Biochemist: How does a nanobody grip a site where greasy helical side chains sit beside an arginine-bearing strand with backbone groups to satisfy? The target is single-stranded DNA-binding protein.

Target sequence: MTTLFANTVTLRGFLGKDAEAPPSGNIRNDSFAVLLLATVSGIWDLGANEWHPRTDWHRIICPGPFFCGLVRGMRRGEYLEIEGELRNQSDPRTVVVAGEFHSVSKNTDTVHAVRIQRLDRPDALVDFGEDG

Starting nanobody: EVQLVESGGRLVRTGGSLRLSCAASGFTVYSYDMGWFRQAPGKEREVVAAIGRETGVTWHADFVKGRFTISRDNAKNTVYLQMNSLKPEDTAVYYCAARKALYARLLEENFDYWGQGTQVTVSS

Co-folded model of the target and the binder:
């Protein structure tokens, strides 16, 4: 019996901050870059019969030297389409409560990019503000 | 019309050097990821090296690392493969290829344009 898994996201949005990538002289096969991509969606509030927009900030891991090469130097406001896979990652941390050490987890959702495409920026500008 | 034309393949002795060229027309090599693939008789085509658009970030397969170097001349719209310390197992038809979309992996199916190939033969 074979079970197929599906894990595909497509995101289209604007960079919320400059891309984080290794310097061009230090890009290796196992290097990766990090993008913070903003998308606007929202929730329809049926009770009030109105749309409530929401900006979501997506952390994108861009693996490999070709992504690193392309995205290094991209600035806040670049308009991109990203196809990738959703990853859920737990980062254990140690905190001190009442003088005792405790382990807690910080969960982080990321998208691991498979394909990246630059898009022509629309004429109307959208400011997503600061968050990352 | 997009066209890739490889040249420079010939017979060389083990330990020798060879430079392959790939002249492109119909597009700018600056704007596409470019790669060299090779195919030995009876084997599947395999990626040898690649160079990324714009910045020119390079990748080389482990089996050629330190021996082969991909490079690009944007003014001549040409990609090169410098092949040093050649071994008999490097004997193959070498192909130049280009891809338009940016992908994380160097998979053969993601390359849109291919040259005709140039034969490299390495003798003992």
């Amino acid at each position: 019996m074979t079970t197929l898994f599906a894990n595909t996201v497509t995101l289209r949005g604007f960079l919320g901050k400059d891309a984080e990538a290794p310097p061009s002289g230090n890009i290796r096969n196992d290097s990766f870059a990090v993008l913070l991509l903003a998308t606007v969606s929202g929730i329809w509030d049926l009770g009030a019969n109105e749309w409530h927009p929401r900006t979501d900030w997506h952390r994108i891991i861009c693996p490999g030297p070709f992504f690193c090469g392309l995205v290094r130097g991209m600035r806040r406001g670049e308009y991109l389409e990203i196809e990738g896979e959703l990853r859920n990652q737990s980062d254990p941390r140690t905190v001190v409560v009442a003088g005792e050490f405790h382990s807690v987890s910080k969960n982080t959702d990321t998208v691991h990019a498979v394909r990246i495409q630059r898009l022509d920026r629309p004429d109307a500008l959208v400011d997503f503000g600061e968050d990352g | 019309e997009v066209q890739l034309v490889e040249s420079g393949g010939r017979l060389v002795r083990t330990g020798g050097s060879l430079r392959l060229s790939c002249a492109a027309s119909g597009f700018t090599v600056y704007s596409y990821d470019m790669g060299w693939f090779r195919q030995a008789p009876g084997k599947e085509r395999e990626v040898v090296a690649a160079i990324g658009r714009e910045t020119g970030v390079t990748w080389h397969a482990d089996f050629v690392k330190g021996r082969f170097t991909i490079s690009r001349d944007n003014a001549k719209n040409t990609v090169y493969l410098q092949m040093n310390s050649l071994k008999p197992e490097d004997t193959a038809v070498y192909y130049c290829a280009a891809r338009k979309a940016l992908y994380a992996r160097l998979l053969e199916e993601n390359f849109d344009y291919w040259g005709q190939g140039t034969q490299v033969t390495v003798s003992s």

Structural biologist: All structures here are modelled, and every binding outcome is predicted from them, not measured. Numbering runs sequentially along each chain. The binder's CDR2 loop meets the helix around target Phe66, while its CDR3 loop hydrogen-bonds to the backbone of target Val114 and Ile116.

Biochemist: The first trial changes binder glutamate 54 to phenylalanine and leucine 106 to tyrosine. Glu54 forms a salt bridge with target Arg118; Leu106 touches target Phe66. Does this improve or worsen binding?

Structural biologist: It is predicted to worsen it. No reliable pose emerges, so neither mutation can be singled out.

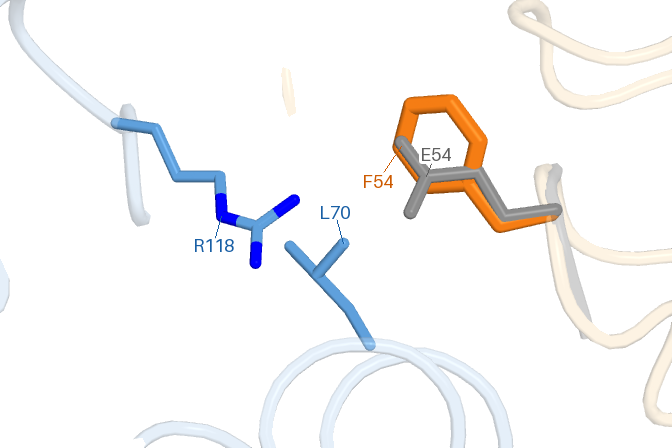
Glutamate 54 to phenylalanine, overlaid on the earlier pose near target Leu70 and Arg118, with the old side chain gray, the new orange and the target blue. Here and below, any dashes link polar atoms that lie close in one sampled model; some don't hold up in repeat predictions, and the text doesn't count them.

Biochemist: Binder Gly52 grazes target Phe66. Does changing glycine 52 to serine, with glutamate 54 to glutamine, improve recognition?

Structural biologist: No, predicted recognition worsens. The placement is too uncertain for contacts to explain why.

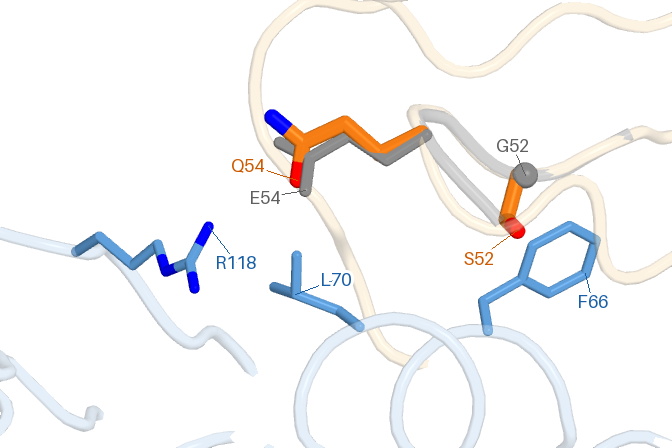
Glycine 52 to serine and glutamate 54 to glutamine, overlaid on the earlier pose near target Phe66, Leu70 and Arg118.

Biochemist: Binder Trp59 rests on target Phe66, and Leu102 on target Phe67 and Leu70. Is binding preserved, improved or reduced after tryptophan 59 to asparagine and leucine 102 to isoleucine?

Structural biologist: Roughly preserved in the prediction, though without a dependable pose. The start remains the running best.

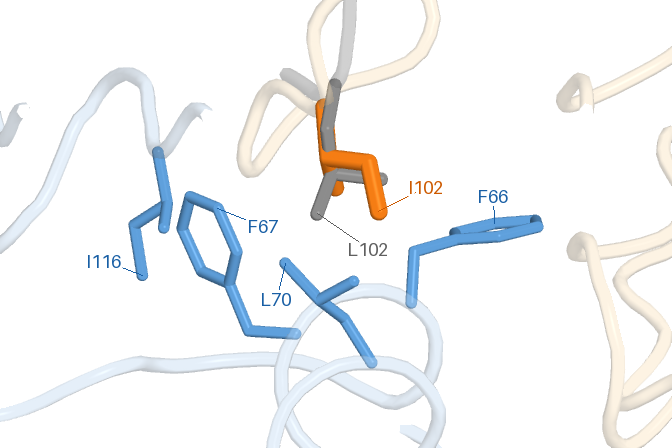
Leucine 102 to isoleucine, beside target Phe66, Phe67, Leu70 and Ile116.

Biochemist: What is expected from glutamate 54 to glycine with alanine 104 to valine? The alanine touches target Phe67 and bonds to the backbone of target Val114.

Structural biologist: Probably much improved binding, making this the running best. Gly54 has no stable contact, while Val104 keeps its predecessor's interactions and adds packing against target Pro63 and Val114. Fuller packing or a more flexible CDR2 could be responsible; the salt bridge appears dispensable.

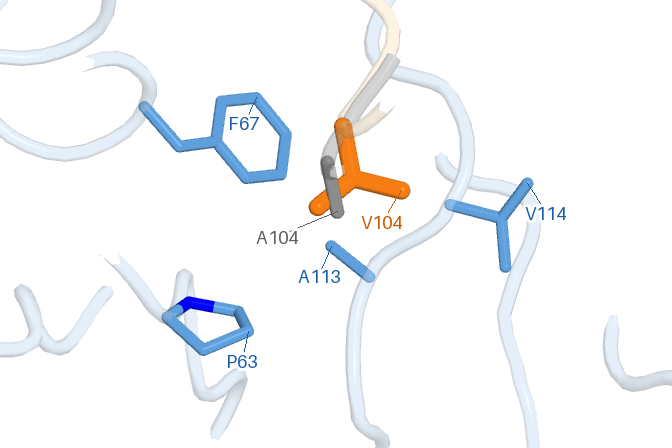
Alanine 104 to valine, beside target Pro63, Phe67 and Val114.

Biochemist: Binder Val57 now touches target Phe66, Gly69 and Leu70, and binder Trp59 shares Phe66. Do valine 57 to tyrosine and tryptophan 59 to phenylalanine improve or worsen binding?

Structural biologist: They worsen predicted binding. Phe59 retains its partner, but Tyr57 trades target Gly69 and Leu70 for Ile27, Pro65 and a hydrogen bond to Asn29. Either replacement may fit the helix less snugly.

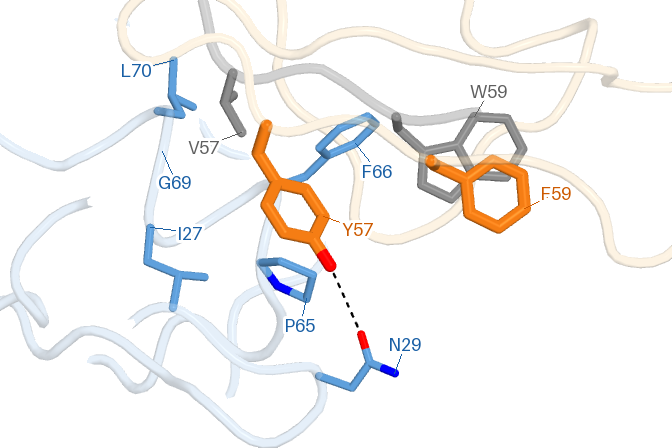
Valine 57 to tyrosine and tryptophan 59 to phenylalanine, beside target Ile27, Asn29, Pro65 and Phe66.

Biochemist: Binder Leu102 lies against target Leu70 and Ile116, and Val104 against target Pro63, Phe67 and Val114. Do leucine 102 to isoleucine and valine 104 to leucine confer better recognition?

Structural biologist: No, computed recognition worsens sharply, with no trustworthy pose. Isoleucine branches next to the backbone and might be awkward alongside a larger residue 104.

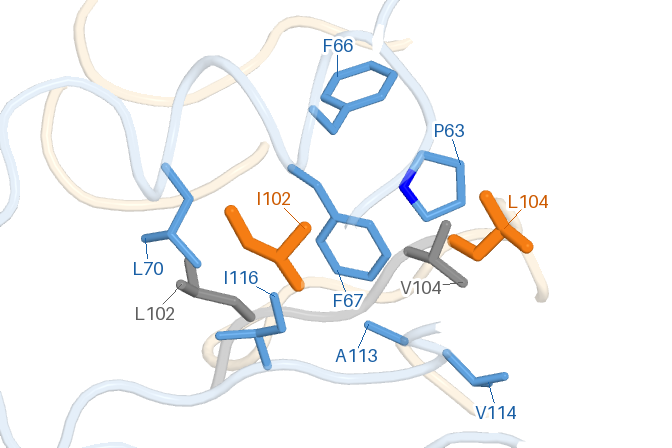
Leucine 102 to isoleucine and valine 104 to leucine, beside target Pro63, Phe67, Leu70 and Ile116.

Biochemist: At those same positions, is binding preserved, improved or reduced following leucine 102 to serine and valine 104 to leucine?

Structural biologist: Improved in the model, and both mutations carry forward. Ser102 touches target Phe67 and Leu70 and keeps the backbone bond to Ile116; Leu104 retains valine's partners. Only residue 102 differs from the previous trial, so serine beats isoleucine here, perhaps by giving the loop room to settle.

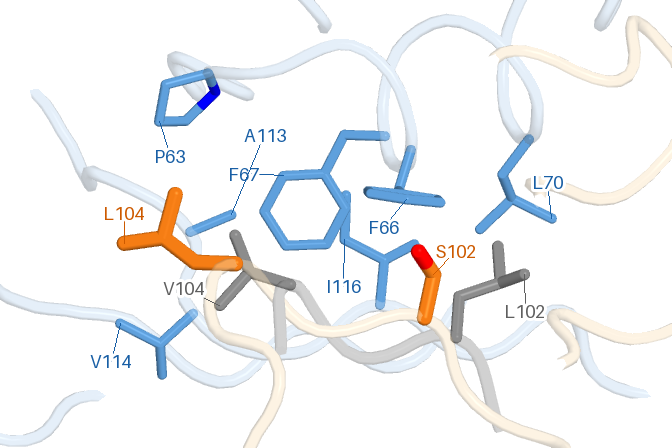
Leucine 102 to serine and valine 104 to leucine, beside target Pro63, Phe67, Leu70 and Ile116.

Biochemist: Binder Thr55 now meets target Ser24 and Ile27. What should we expect from threonine 55 to asparagine with serine 102 to leucine?

Structural biologist: Probably greatly diminished binding, and the pose is unresolved. Leucines at both 102 and 104 might crowd the interface, but Asn55 could also be responsible.

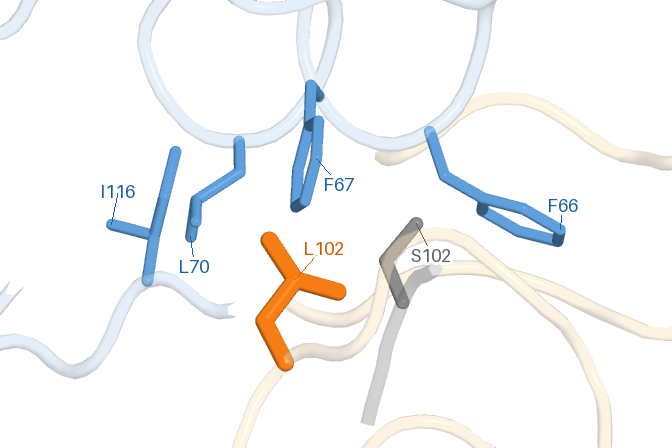
Serine 102 to leucine, beside target Phe67, Leu70 and Ile116.

Biochemist: Binder Ile51 brushes target Phe66, and Tyr103 leans on target Arg115. Do isoleucine 51 to leucine and tyrosine 103 to arginine help or hurt?

Structural biologist: They hurt predicted binding badly, and the pose shifts. Leu51 remains peripheral, while Arg103 brings positive charge close to target Arg115. Repulsion is plausible, though the mutation is not isolated.

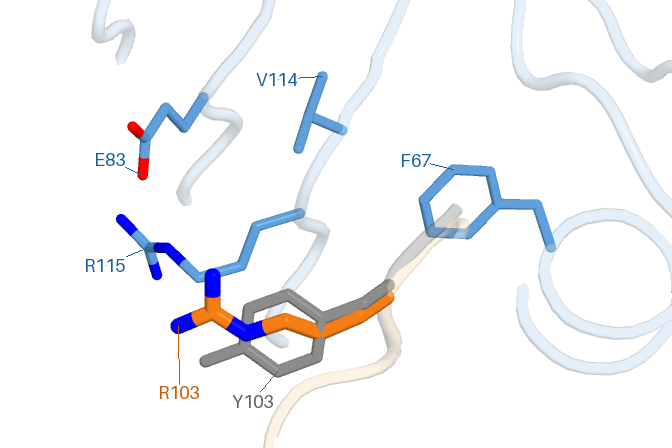
Tyrosine 103 to arginine, beside target Glu83 and Arg115.

Biochemist: Binder Arg53 contacts target Leu70. Does arginine 53 to glutamine improve recognition?

Structural biologist: Yes, predicted recognition improves, giving a new running best. Gln53 keeps that contact, and binder Thr55 now packs against target Gly69 and hydrogen-bonds to its backbone. A shorter, neutral side chain may let CDR2 seat better on this arginine-bearing surface.

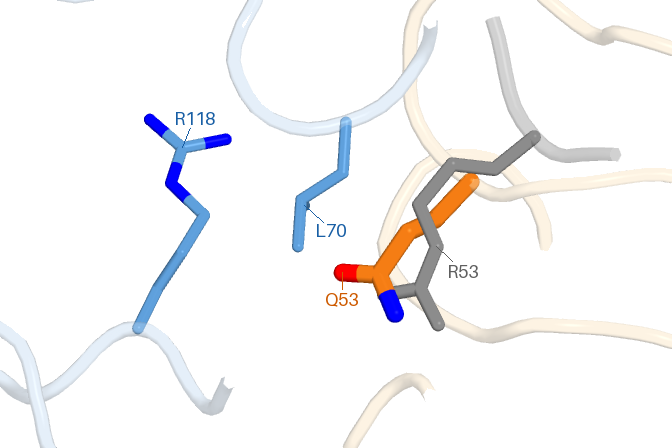
Arginine 53 to glutamine, beside target Leu70 and Arg118.

Biochemist: Binder Leu104 spans target Pro63, Phe67 and Val114. Is binding preserved, improved or reduced after leucine 104 to alanine?

Structural biologist: Predicted to be about preserved, so leucine stays. Alanine keeps only target Phe67 and the Val114 backbone bond, while binder Tyr103 gains a hydrogen bond to target Arg115. That may compensate, or bulk here may matter little.

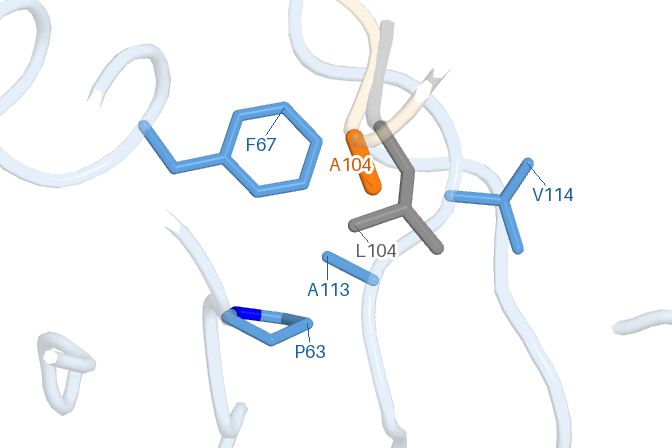
Leucine 104 to alanine, beside target Pro63, Phe67 and Val114.

Biochemist: Binder Thr55 holds target Gly69, and Ala101 touches target Arg115 and Gln117. What is the expected outcome of threonine 55 to serine with alanine 101 to glutamate?

Structural biologist: Probably diminished binding. Glu101 adds a salt bridge to target Arg115, and Ser55 keeps its hydrogen bond but loses its packing as other CDR2 contacts rearrange. The charge pair may not repay those changes.

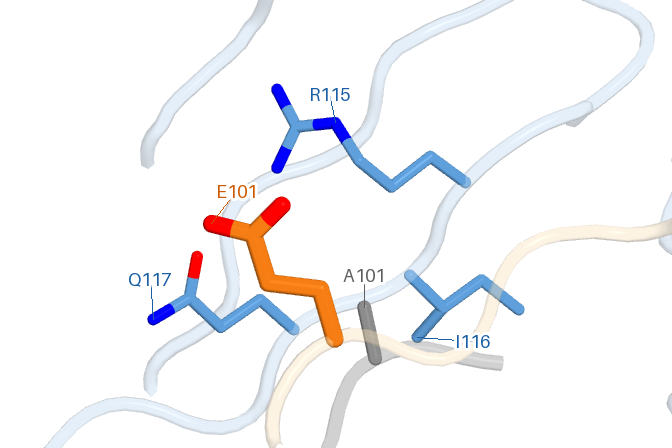
Alanine 101 to glutamate, beside target Arg115 and Gln117.

Biochemist: Binder Ser102 sits against target Phe67, and Tyr103 against target Arg115. Do serine 102 to phenylalanine and tyrosine 103 to aspartate improve recognition?

Structural biologist: No, modelled recognition is far worse. Aspartate could in principle pair with arginine, but there is no credible pose to interpret.

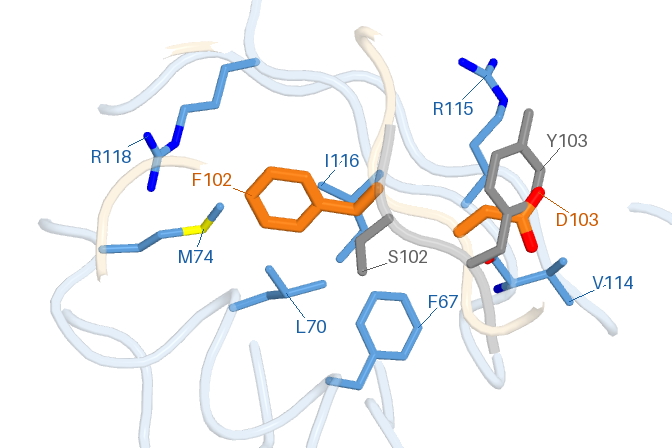
Serine 102 to phenylalanine and tyrosine 103 to aspartate, beside target Phe67, Leu70 and Arg115.

Biochemist: And is binding preserved, improved or reduced with serine 102 to phenylalanine alone?

Structural biologist: Reduced in the prediction, though less severely, suggesting that Asp103 adds its own penalty. Phe102 keeps the backbone bond and reaches target Leu70, Met74, Ile116 and Arg118, but binder Gln53 and Thr55 lose packing. The ring may push CDR2 out of position.

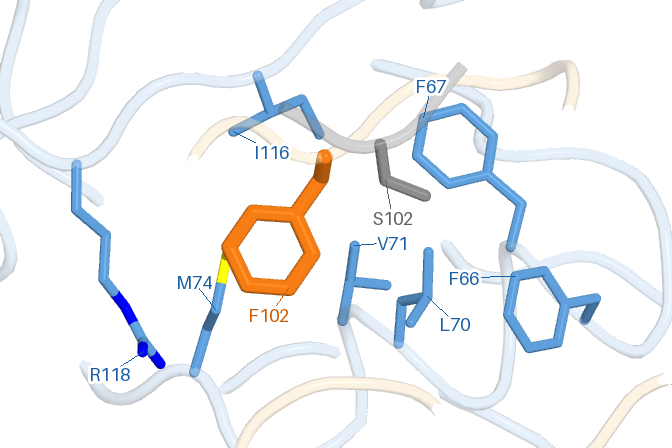
Serine 102 to phenylalanine, beside target Leu70, Met74, Ile116 and Arg118.

Biochemist: What is expected from leucine 104 to valine, facing target Pro63, Phe67 and Val114?

Structural biologist: Probably unchanged binding, so the running best stands. Valine makes the same contacts, hinting that Ser102 drives the gain when it arrives together with Leu104.

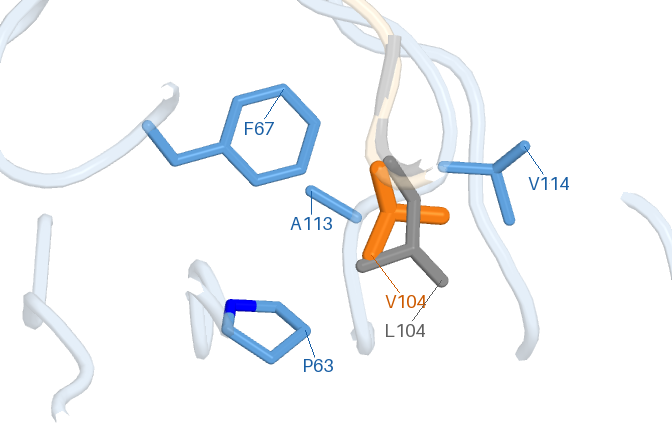
Leucine 104 to valine, beside target Pro63, Phe67 and Val114.

Biochemist: Which design ranks best overall?

Structural biologist: The one carrying Gln53, Gly54, Ser102 and Leu104. Its predicted binding is far better than the start's, with moderate confidence in the interface.

Its sequence: EVQLVESGGRLVRTGGSLRLSCAASGFTVYSYDMGWFRQAPGKEREVVAAIGQGTGVTWHADFVKGRFTISRDNAKNTVYLQMNSLKPEDTAVYYCAARKASYLRLLEENFDYWGQGTQVTVSS

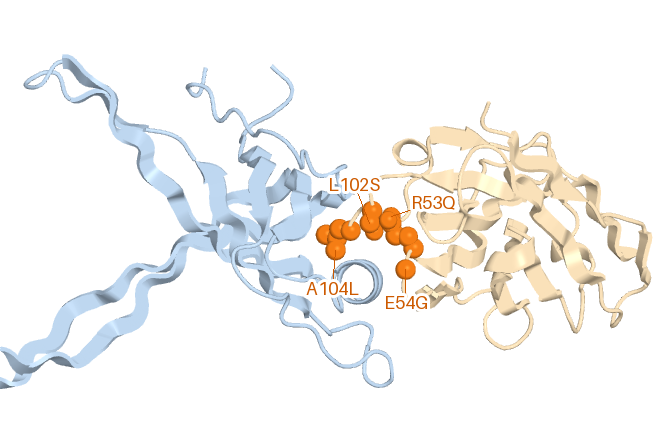
The final complex, with the target pale blue, the binder pale orange and side chains differing from the start as orange spheres.

Biochemist: So what does this target want from a binder?

Structural biologist: The predictions favor backbone hydrogen bonds from binder positions 102 and 104 to target Ile116 and Val114. Small serine suits 102, while alanine, valine and leucine all serve at 104. Binder Tyr103 lies along target Arg115, and binder Ala50, Trp59 and Leu106 cover target Phe66. In CDR2, the favored combination is neutral Gln53, flexible Gly54, Thr55 bonding to target Gly69, and compact Val57 on target Pro65.

They disfavor bulk at 102 alongside Leu104 and, judging from paired mutations, either charge at 103. Extra contacts or salt bridges seem a poor trade when they disturb CDR2's fit against the helix.